Design review of an antibody Fv against a Methylobacterium response regulator receiver domain

The surface this antibody covers is one helix of the target, together with a neighbouring strand, the adjoining loops and part of a second helix. It mixes aliphatic side chains with acidic and basic ones. The target is a response regulator receiver domain-containing protein from an unclassified Methylobacterium. Every structure and binding outcome here is computed, and none is measured.

Target sequence: MNKIISKPTALIVEDENITRMETMDVFADAGFDVIEAWTGDMALHLLGRLPTIQLVFTDVRMPGRVDGIRLAQLIAERWPETAVMVCSGPLAFRPRTLPDKARFFPKPFSLNEVSATALALVA

Starting Fv: VH: QVQLVQSGAEMKKPGASVKVSCKASGYNITDHITHWVRQAPGQGLEWMGWIYPKYGYTNYAQKFQDWVTMTRDTSINTAYMELRLRSDDTAVYYCAREHLDFERPGLDDWGQGTLVTVSS VL: DIQMTQSPSFLSASVGDRVTITCRASQGISNYLAWYQQKPGKAPKLLIYAADNLERGVPSRFGGSGSGTEFTLTISSLQPEDFATYYCQQNYGATFTFGPGTKVEIK

The predicted pose of the binder on its target:
Amino acid sequence: MNKIISKPTALIVEDENITRMETMDVFADAGFDVIEAWTGDMALHLLGRLPTIQLVFTDVRMPGRVDGIRLAQLIAERWPETAVMVCSGPLAFRPRTLPDKARFFPKPFSLNEVSATALALVA
Amino acid sequence: QVQLVQSGAEMKKPGASVKVSCKASGYNITDHITHWVRQAPGQGLEWMGWIYPKYGYTNYAQKFQDWVTMTRDTSINTAYMELRLRSDDTAVYYCAREHLDFERPGLDDWGQGTLVTVSS
Amino acid sequence: DIQMTQSPSFLSASVGDRVTITCRASQGISNYLAWYQQKPGKAPKLLIYAADNLERGVPSRFGGSGSGTEFTLTISSLQPEDFATYYCQQNYGATFTFGPGTKVEIK
């Protein structure tokens, strides 16, 4: 193992408070240091300031000018080493505009699936 | 209204440490990034680093990496900068606020400054 | 690290003059450039964010322009209260850098 002993950092982007807290708990339990954002603009600002963010988990729908798809596109352009996971409503198709490297999770999905994918992406 | 009030002037000797406080009102420090900037007499502005008080993450300018520690107490809405002093660290030390807004970067509110004088 | 330079270092001008200050970055910073005004004994004041957006309460005689590596601050008609030192600052990414400053004095 080539890494020094530090937890990977995950940014959880979700506008609804209860959902955001639940998602943060999932990633904390998986072994991440977890930080939050409730808009795409806040998430982009944090990504610029905190280069150690290794993973972003975002809902597709968020208030403001930057939704989850746009956020994923901007991350792929400016922070290509940062992993992106995108959660959407039930039965949604993967949007063609979503970057190829982004992982797409239409509901329903399991916490085990989310945790396993997140760990694999930052390994 | 937004206001940052810093602790008073300090006189110190080389080798001592100083801890400058920055108490915010009109906003919660956990919703912003707090920066520290200093200015030696007759000199320009020098960025020292920032703290994100919500989680305690910090980023220091390389020059200050081994000398400065930035902390906070969110229960009293206050940020701190502690510096291990050398003879050339005489300066006014400012705290400043940055919005977490991708569209509006910049240090939009500043404390009044704290003069730290280092003399033997 | 991104280095910032300003020119001129010092400027003598009369009330009513048009003043232009230039700031250069050592690498591309898109529009992540701010301008600050500082009067003696006072904290700096944000004038312009994102290269060309006036901060609330800043007079319209101030204007910013530029992107990438070269930026300008313009004062269209200098007023007595504009005699101050002006700093540019990059805020691209995790670290910030101020320019060395431009002092504007009355002629």
């Amino acid at each position: 193992m080539n890494k020094i002993i530090s937890k990977p950092t995950a940014l959880i982007v979700e506008d609804e408070n209860i959902t955001r807290m639940e998602t943060m708990d999932v990633f904390a339990d998986a072994g991440f240091d977890v930080i939050e954002a409730w808009t795409g603009d806040m998430a982009l600002h944090l990504l610029g300031r905190l280069p150690t963010i290794q993973l972003v988990f975002t809902d597709v729908r968020m208030p403001g000018r930057v939704d989850g798809i746009r956020l994923a596109q901007l991350i792929a352009e400016r922070w290509p080493e940062t992993a992106v996971m995108v959660c959407s409503g039930p039965l949604a198709f993967r949007p063609r505009t979503l970057p190829d490297k982004a992982r797409f999770f239409p509901k329903p999905f399991s916490l085990n699936e989310v945790s396993a994918t997140a760990l694999a992406l930052v390994a | 209204q937004v206001q940052l009030v810093q602790s008073g002037a300090e006189m110190k000797k080389p080798g001592a440490s100083v801890k400058v406080s920055c108490k915010a009102s009109g906003y919660n420090i956990t919703d912003h990034i707090t920066h520290w900037v200093r200015q030696a007499p007759g000199q320009g502005l020098e960025w020292m680093g920032w703290i994100y008080p919500k989680y305690g993450y910090t980023n220091y300018a390389q020059k200050f990496q081994d000398w400065v520690t930035m902390t906070r107490d969110t229960s009293i809405n206050t940020a701190y900068m502690e510096l291990r002093l050398r003879s050339d660290d005489t300066a006014v030390y400012y705290c400043a606020r940055e919005h977490l807004d991708f569209e509006r970067p910049g240090l939009d509110d500043w404390g009044q400054g704290t003069l730290v004088t280092v003399s033997s | 690290d991104i280095q910032m330079t300003q020119s001129p270092s010092f400027l003598s001008a009369s009330v009513g003059d048009r003043v232009t200050i230039t700031c250069r970055a050592s690498q591309g910073i898109s529009n992540y450039l701010a301008w600050y005004q500082q009067k003696p004994g006072k904290a700096p004041k944000l004038l312009i964010y994102a290269a060309d957006n006036l901060e609330r309460g800043v007079p319209s005689r101030f204007g910013g322009s530029g992107s990438g590596t070269e930026f300008t601050l313009t004062i269209s008609s200098l007023q007595p209260e504009d005699f101050a030192t002006y700093y540019c600052q990059q805020n691209y990414g995790a670290t910030f850098t101020f320019g060395p400053g431009t002092k504007v004095e009355i002629k």

HC and LC mark the binder's heavy and light chains, each numbered sequentially, and residues without either label belong to the target. At the start, HC Ile33, HC Trp50, HC Glu98 and the LC CDR3 loop surround Arg49. HC CDR3 runs along the helix from Asp41 to Leu46, while HC CDR2 covers Ile35, Glu36, Leu46 and Leu50. Each candidate is compared with the template, meaning the best design so far.

Introduced into the binder, HC F102Y gives a predicted affinity that is about the same. The CDR3 ring lies against Asp41 and Leu44 as either residue. The candidate adds a main-chain hydrogen bond with Asp41 and contact between HC Leu100 and His45, but the new hydroxyl finds no partner. The template is unchanged.

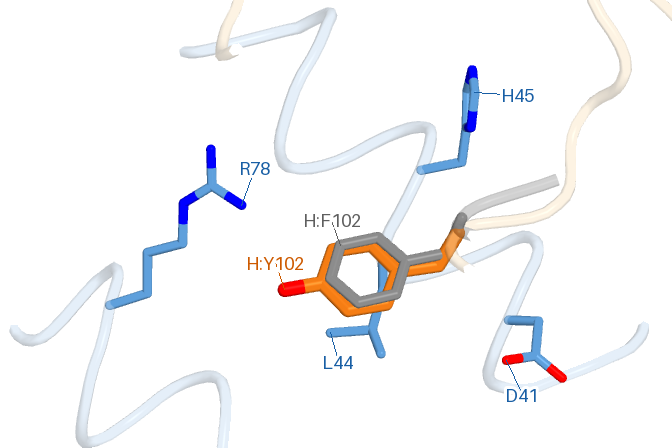
HC F102Y near Asp41, Leu44, His45 and Arg78, with the old side chain gray, the new one orange and target residues blue. Throughout, dashed lines are the polar contacts of just the one model drawn; the text goes by what most predictions agree on, which may be fewer bonds.

The HC I33E/F102M variant is a drop, predicted to bind far worse. HC Ile33, in CDR1, normally rests against Arg49, and HC Phe102 covers Asp41 and Leu44. The candidate has no reliable bound arrangement, so its contacts cannot be read. Trading shaped hydrophobic groups for a charge and a flexible chain may be costly, but neither edit is tested alone.

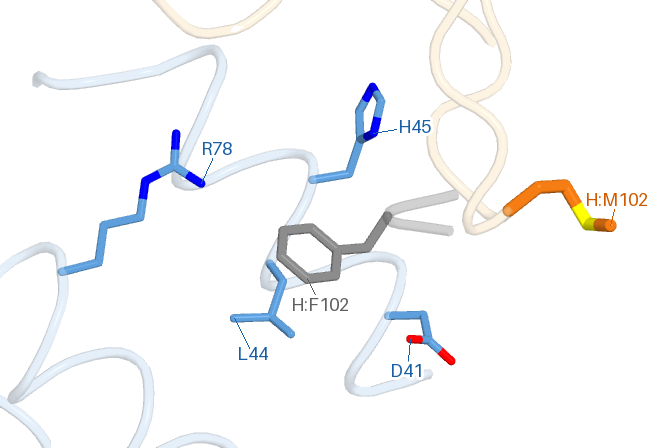
HC F102M, laid onto the earlier design's pose, beside Asp41, Leu44, His45 and Arg78.

In terms of predicted binding, HC Y55K is a large step backward from the template. This CDR2 tyrosine lies on Ile35 and hydrogen-bonds to the backbone of Glu36. With lysine, the model cannot place the Fv with confidence. The strand probably needs a flat ring with a polar tip more than another positive charge, since HC Lys54 already pairs with Glu36.

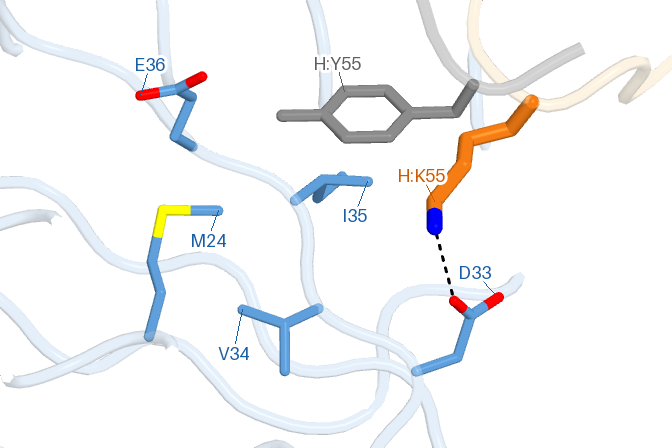
HC Y55K with Asp33, Val34, Ile35 and Glu36.

For the HC I33Q/LC A94V variant, the expected affinity declines sharply, and no dependable complex emerges. In the template, HC Ile33 touches Arg49, while LC Ala94 in CDR3 fits against Arg49 and Pro51 and shares a main-chain hydrogen bond with Gly48. A polar group at the first site or branching at the second could disturb this fit. The candidate does not separate the two.

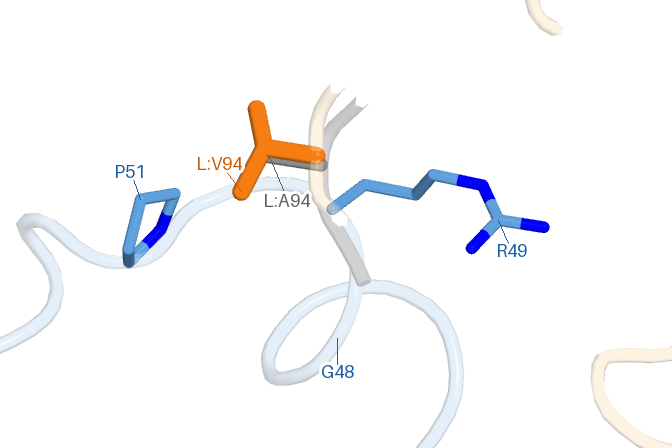
LC A94V, laid onto the earlier design's pose, beside Gly48, Arg49 and Pro51.

The model suggests that HC E98W/LC F96D leaves affinity far lower than before. HC Glu98 supplies a salt bridge to Arg49 and a hydrogen bond to His45, and LC Phe96 lies against Arg49. The edits swap the sides on which that arginine meets an acid and a ring, and the binding mode becomes uncertain. Placement of these groups seems to matter, though either edit could be responsible.

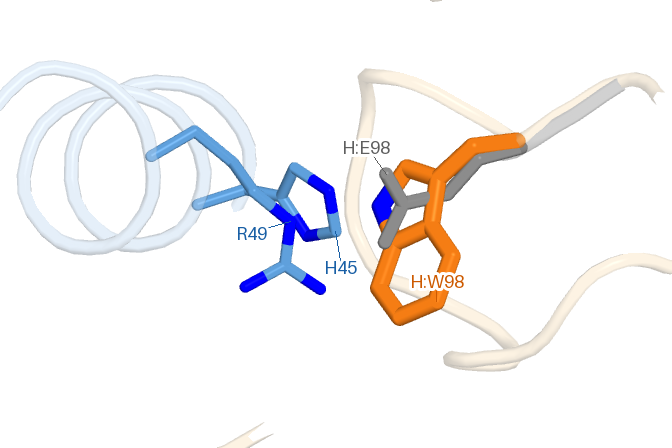
HC E98W, laid onto the earlier design's pose, beside His45 and Arg49.

The takeaway for HC Y52H is that predicted binding deteriorates severely. The CDR2 tyrosine rests on Leu46, whereas the histidine candidate yields no trustworthy pose. A smaller, more polar ring is plausibly a poor cover for that leucine.

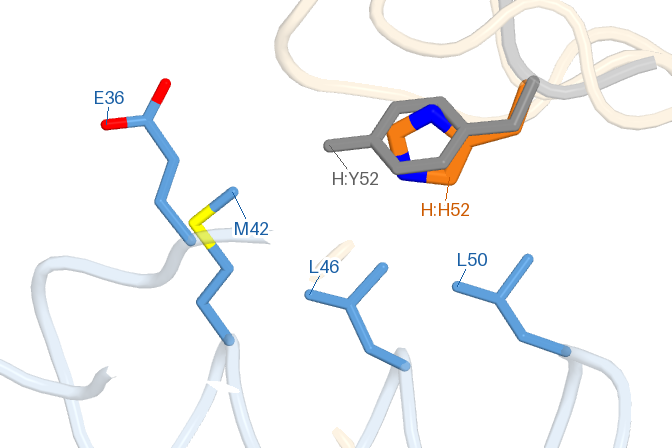
HC Y52H among Glu36, Met42, Leu46 and Leu50.

Introduced into the binder, LC A94E gives a modelled affinity that is badly compromised. The alanine's contacts with Gly48, Arg49 and Pro51 give way to an unresolved interface. This position faces the end of the helix, where exposed backbone carbonyls are likely to disfavor a carboxylate despite the nearby arginine.

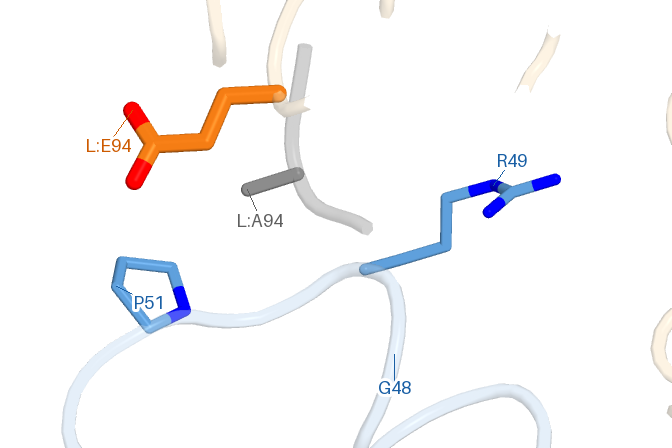
LC A94E beside Gly48, Arg49 and Pro51.

The LC F96E variant is a drop, with far weaker binding predicted. The ring against Arg49 is gone, and the Fv has no well-defined position on the target. An acid might seem a natural partner, but Arg49 already has HC Glu98 and may gain more from an aromatic wall. The starting Fv remains the template.

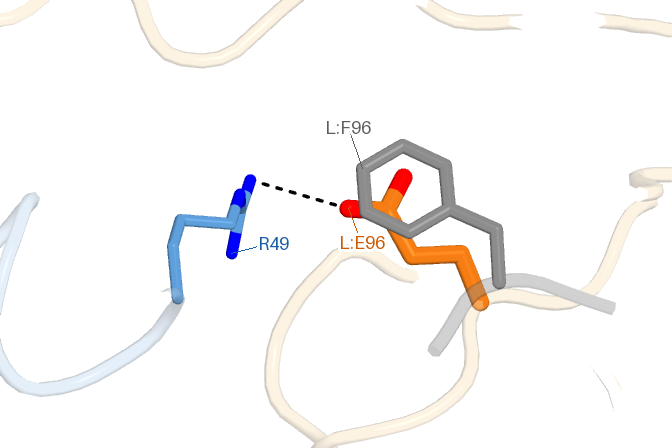
LC F96E next to Arg49.

In terms of computed binding, HC Y57V is a step backward from the template. The CDR2 tyrosine spans Ile35 and Leu50, while valine only grazes Leu50. Elsewhere, HC Leu100 meets His45, HC Glu103 meets Arg65, and the close approach of like charges between HC Asp101 and Asp41 disappears. These shifts apparently fail to repay the lost hydrophobic cover.

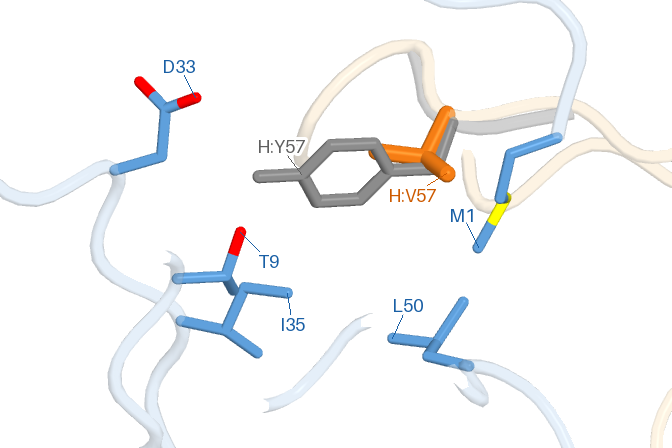
HC Y57V with Thr9, Asp33, Ile35 and Leu50.

For the HC H99P variant, the predicted affinity improves. Both histidine and proline hydrogen-bond to His45 through their backbone, so the contacts at this position do not explain the gain. Proline may hold CDR3 closer to its bound shape. This candidate becomes the template.

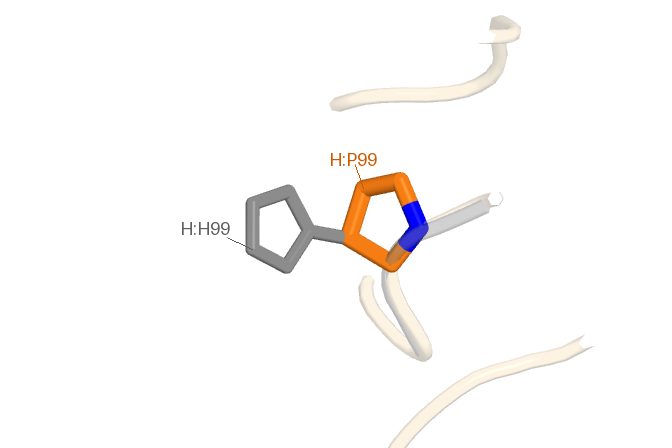
HC H99P, with no target residue close enough to be drawn.

The model suggests that LC Y32R/F96Y leaves affinity lower than before. In the current template, LC Tyr32 in CDR1 lies against Arg78 and hydrogen-bonds to it, whereas arginine makes no lasting contact, perhaps because the like charges repel. LC Tyr96 stays on Arg49 and adds a hydrogen bond. The backbone of LC Tyr92 gains a bond to Arg78, but that of HC Asp101 loses its bond to His45. The cost cannot be assigned to one edit, and both are set aside.

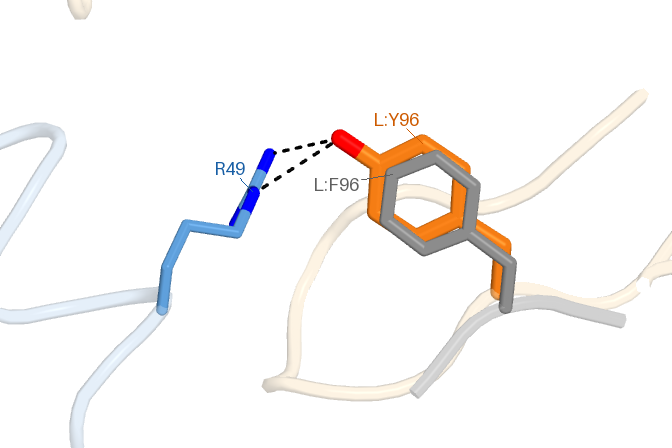
LC F96Y next to Arg49.

The takeaway for HC F102Y/LC A94R is that predicted binding improves. HC Tyr102 keeps the phenylalanine's contacts with Asp41 and Leu44 and now also touches and hydrogen-bonds to Arg78. LC Arg94 gives up the alanine's main-chain bond with Gly48, but hydrogen-bonds to the backbone of Leu47, Arg49 and Leu50 and lies along the last two. HC Tyr52 also gains Leu50, and HC Tyr57 gains Pro51.

A guanidinium group suits carbonyls at a helix end, which would also explain the poor showing of glutamate here. Since HC F102Y alone made little difference earlier, LC A94R is a tempting explanation. However, it is never tested alone, and the tyrosine's bond to Arg78 is new. Both edits join HC H99P in the template.

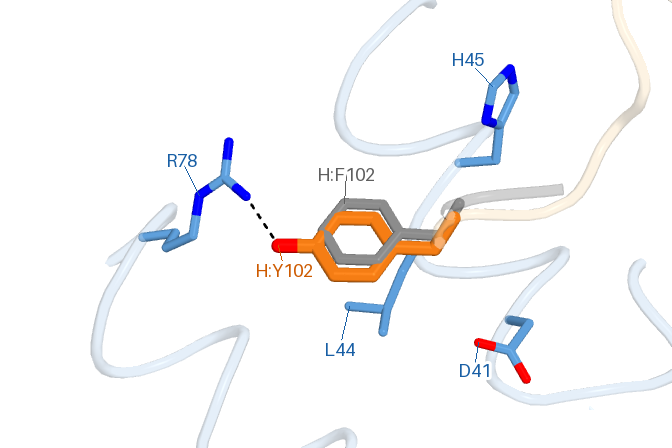
HC F102Y with Asp41, Leu44, His45 and Arg78.

Introduced into the binder, HC Y57R gives an expected affinity that is compromised. Arginine gains a hydrogen bond to Thr9 and a salt bridge with Asp33 and stays against Leu50, but abandons the tyrosine's contacts with Ile35 and Pro51. As with valine, the likely cost is less cover over the hydrophobic patch, which the new polar contacts do not offset. The tyrosine stays.

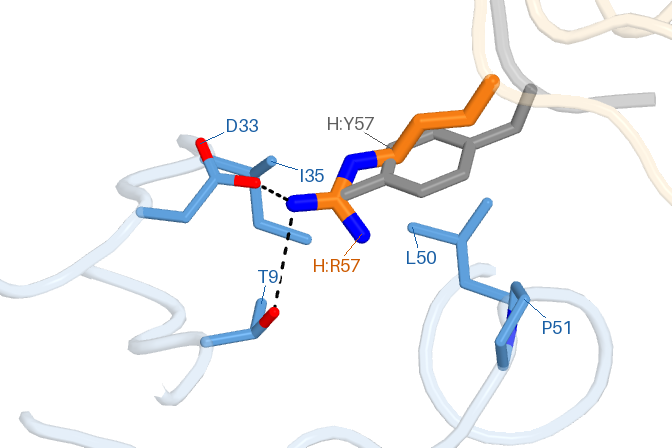
HC Y57R among Thr9, Asp33, Ile35, Leu50 and Pro51.

The HC L100P variant is a drop, modelled to bind worse. Leucine sits against Met42, while proline merely brushes Asp41, Met42 and His45. The backbone hydrogen bonds from HC Pro99 and HC Asp101 to His45 also disappear. A second consecutive proline probably bends CDR3 out of register with the helix, besides shortening the side chain.

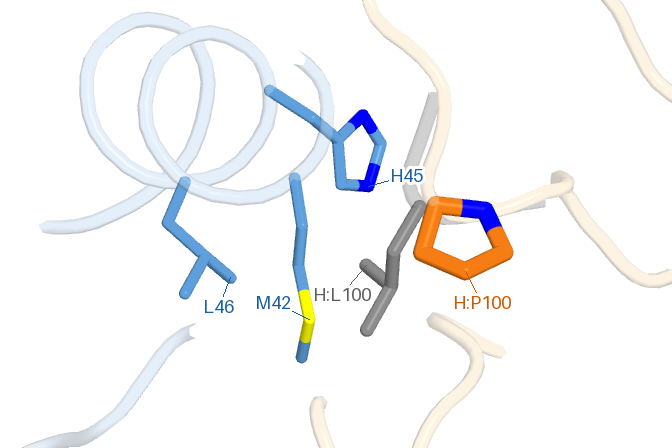
HC L100P beside Met42, His45 and Leu46.

In terms of predicted binding, LC Y32L is neither a gain nor a loss relative to the template. Leucine gives up the tyrosine's hydrogen bond to Arg78 and finds no stable contact. HC Tyr57 leaves Pro51, and the backbone bonds from LC Asn91 and LC Gly93 to Arg49 are lost, while HC Glu103 gains a salt bridge with Arg65. The changes may offset each other, and LC Tyr32 appears dispensable in this setting. The template is kept.

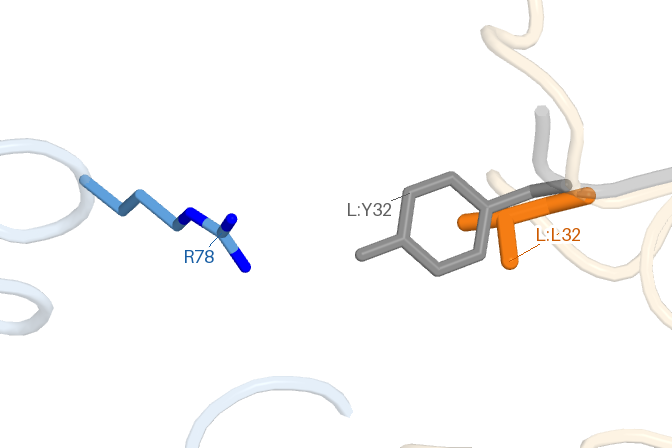
LC Y32L near Arg78.

For the LC F96E variant of this later template, the computed affinity declines. This time the complex is interpretable, and glutamate replaces the ring's contact with a salt bridge to Arg49. However, LC Asn91 and LC Gly93 lose their backbone bonds to Arg49, and LC Arg94 loses its bond to that residue's backbone. The ring probably helps seat Arg49 against the loop in a way that an extra charge pair cannot. The edit is not kept.

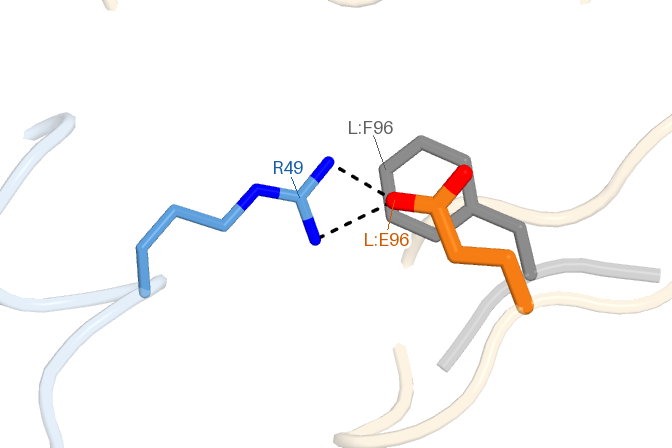
LC F96E beside Arg49.

The best design overall carries HC H99P/F102Y and LC A94R. It is predicted to bind far better than the starting Fv, and its interface is modelled with confidence.

Final Fv: VH: QVQLVQSGAEMKKPGASVKVSCKASGYNITDHITHWVRQAPGQGLEWMGWIYPKYGYTNYAQKFQDWVTMTRDTSINTAYMELRLRSDDTAVYYCAREPLDYERPGLDDWGQGTLVTVSS VL: DIQMTQSPSFLSASVGDRVTITCRASQGISNYLAWYQQKPGKAPKLLIYAADNLERGVPSRFGGSGSGTEFTLTISSLQPEDFATYYCQQNYGRTFTFGPGTKVEIK

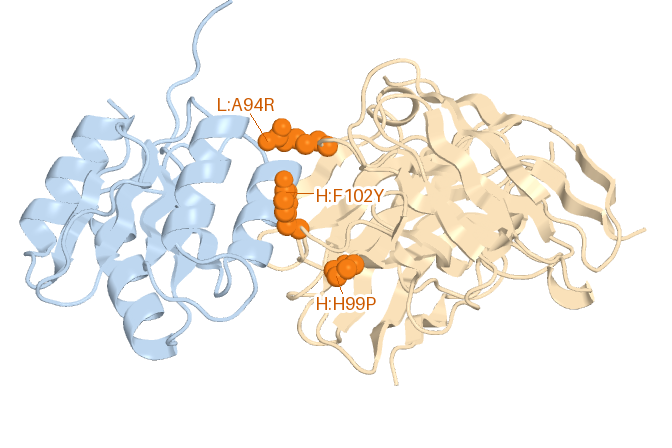
The final complex, with the target pale blue, the binder pale orange and side chains that differ from the start as orange spheres.

The predictions favor a binder that encloses Arg49 with one acid, HC Glu98, and the hydrophobic side chains of HC Ile33, HC Trp50 and LC Phe96, supported by the LC CDR3 backbone. They favor tyrosines at HC 52, 55 and 57 over Ile35, Leu46, Leu50 and Pro51, with HC Lys54 paired to Glu36. Along the helix, the preferred CDR3 has proline at HC 99, leucine at HC 100 and its backbone bonded to His45. Tyrosine at HC 102, reaching Arg78, and arginine at LC 94, bonding to the helix end, are supported as a pair. LC 32 tolerates leucine. The changes to avoid, on these predictions, are acids at LC 94 or 96, proline at HC 100, and smaller or charged replacements for the HC CDR2 tyrosines. A new salt bridge does not appear to repay the loss of a well-seated ring on this surface.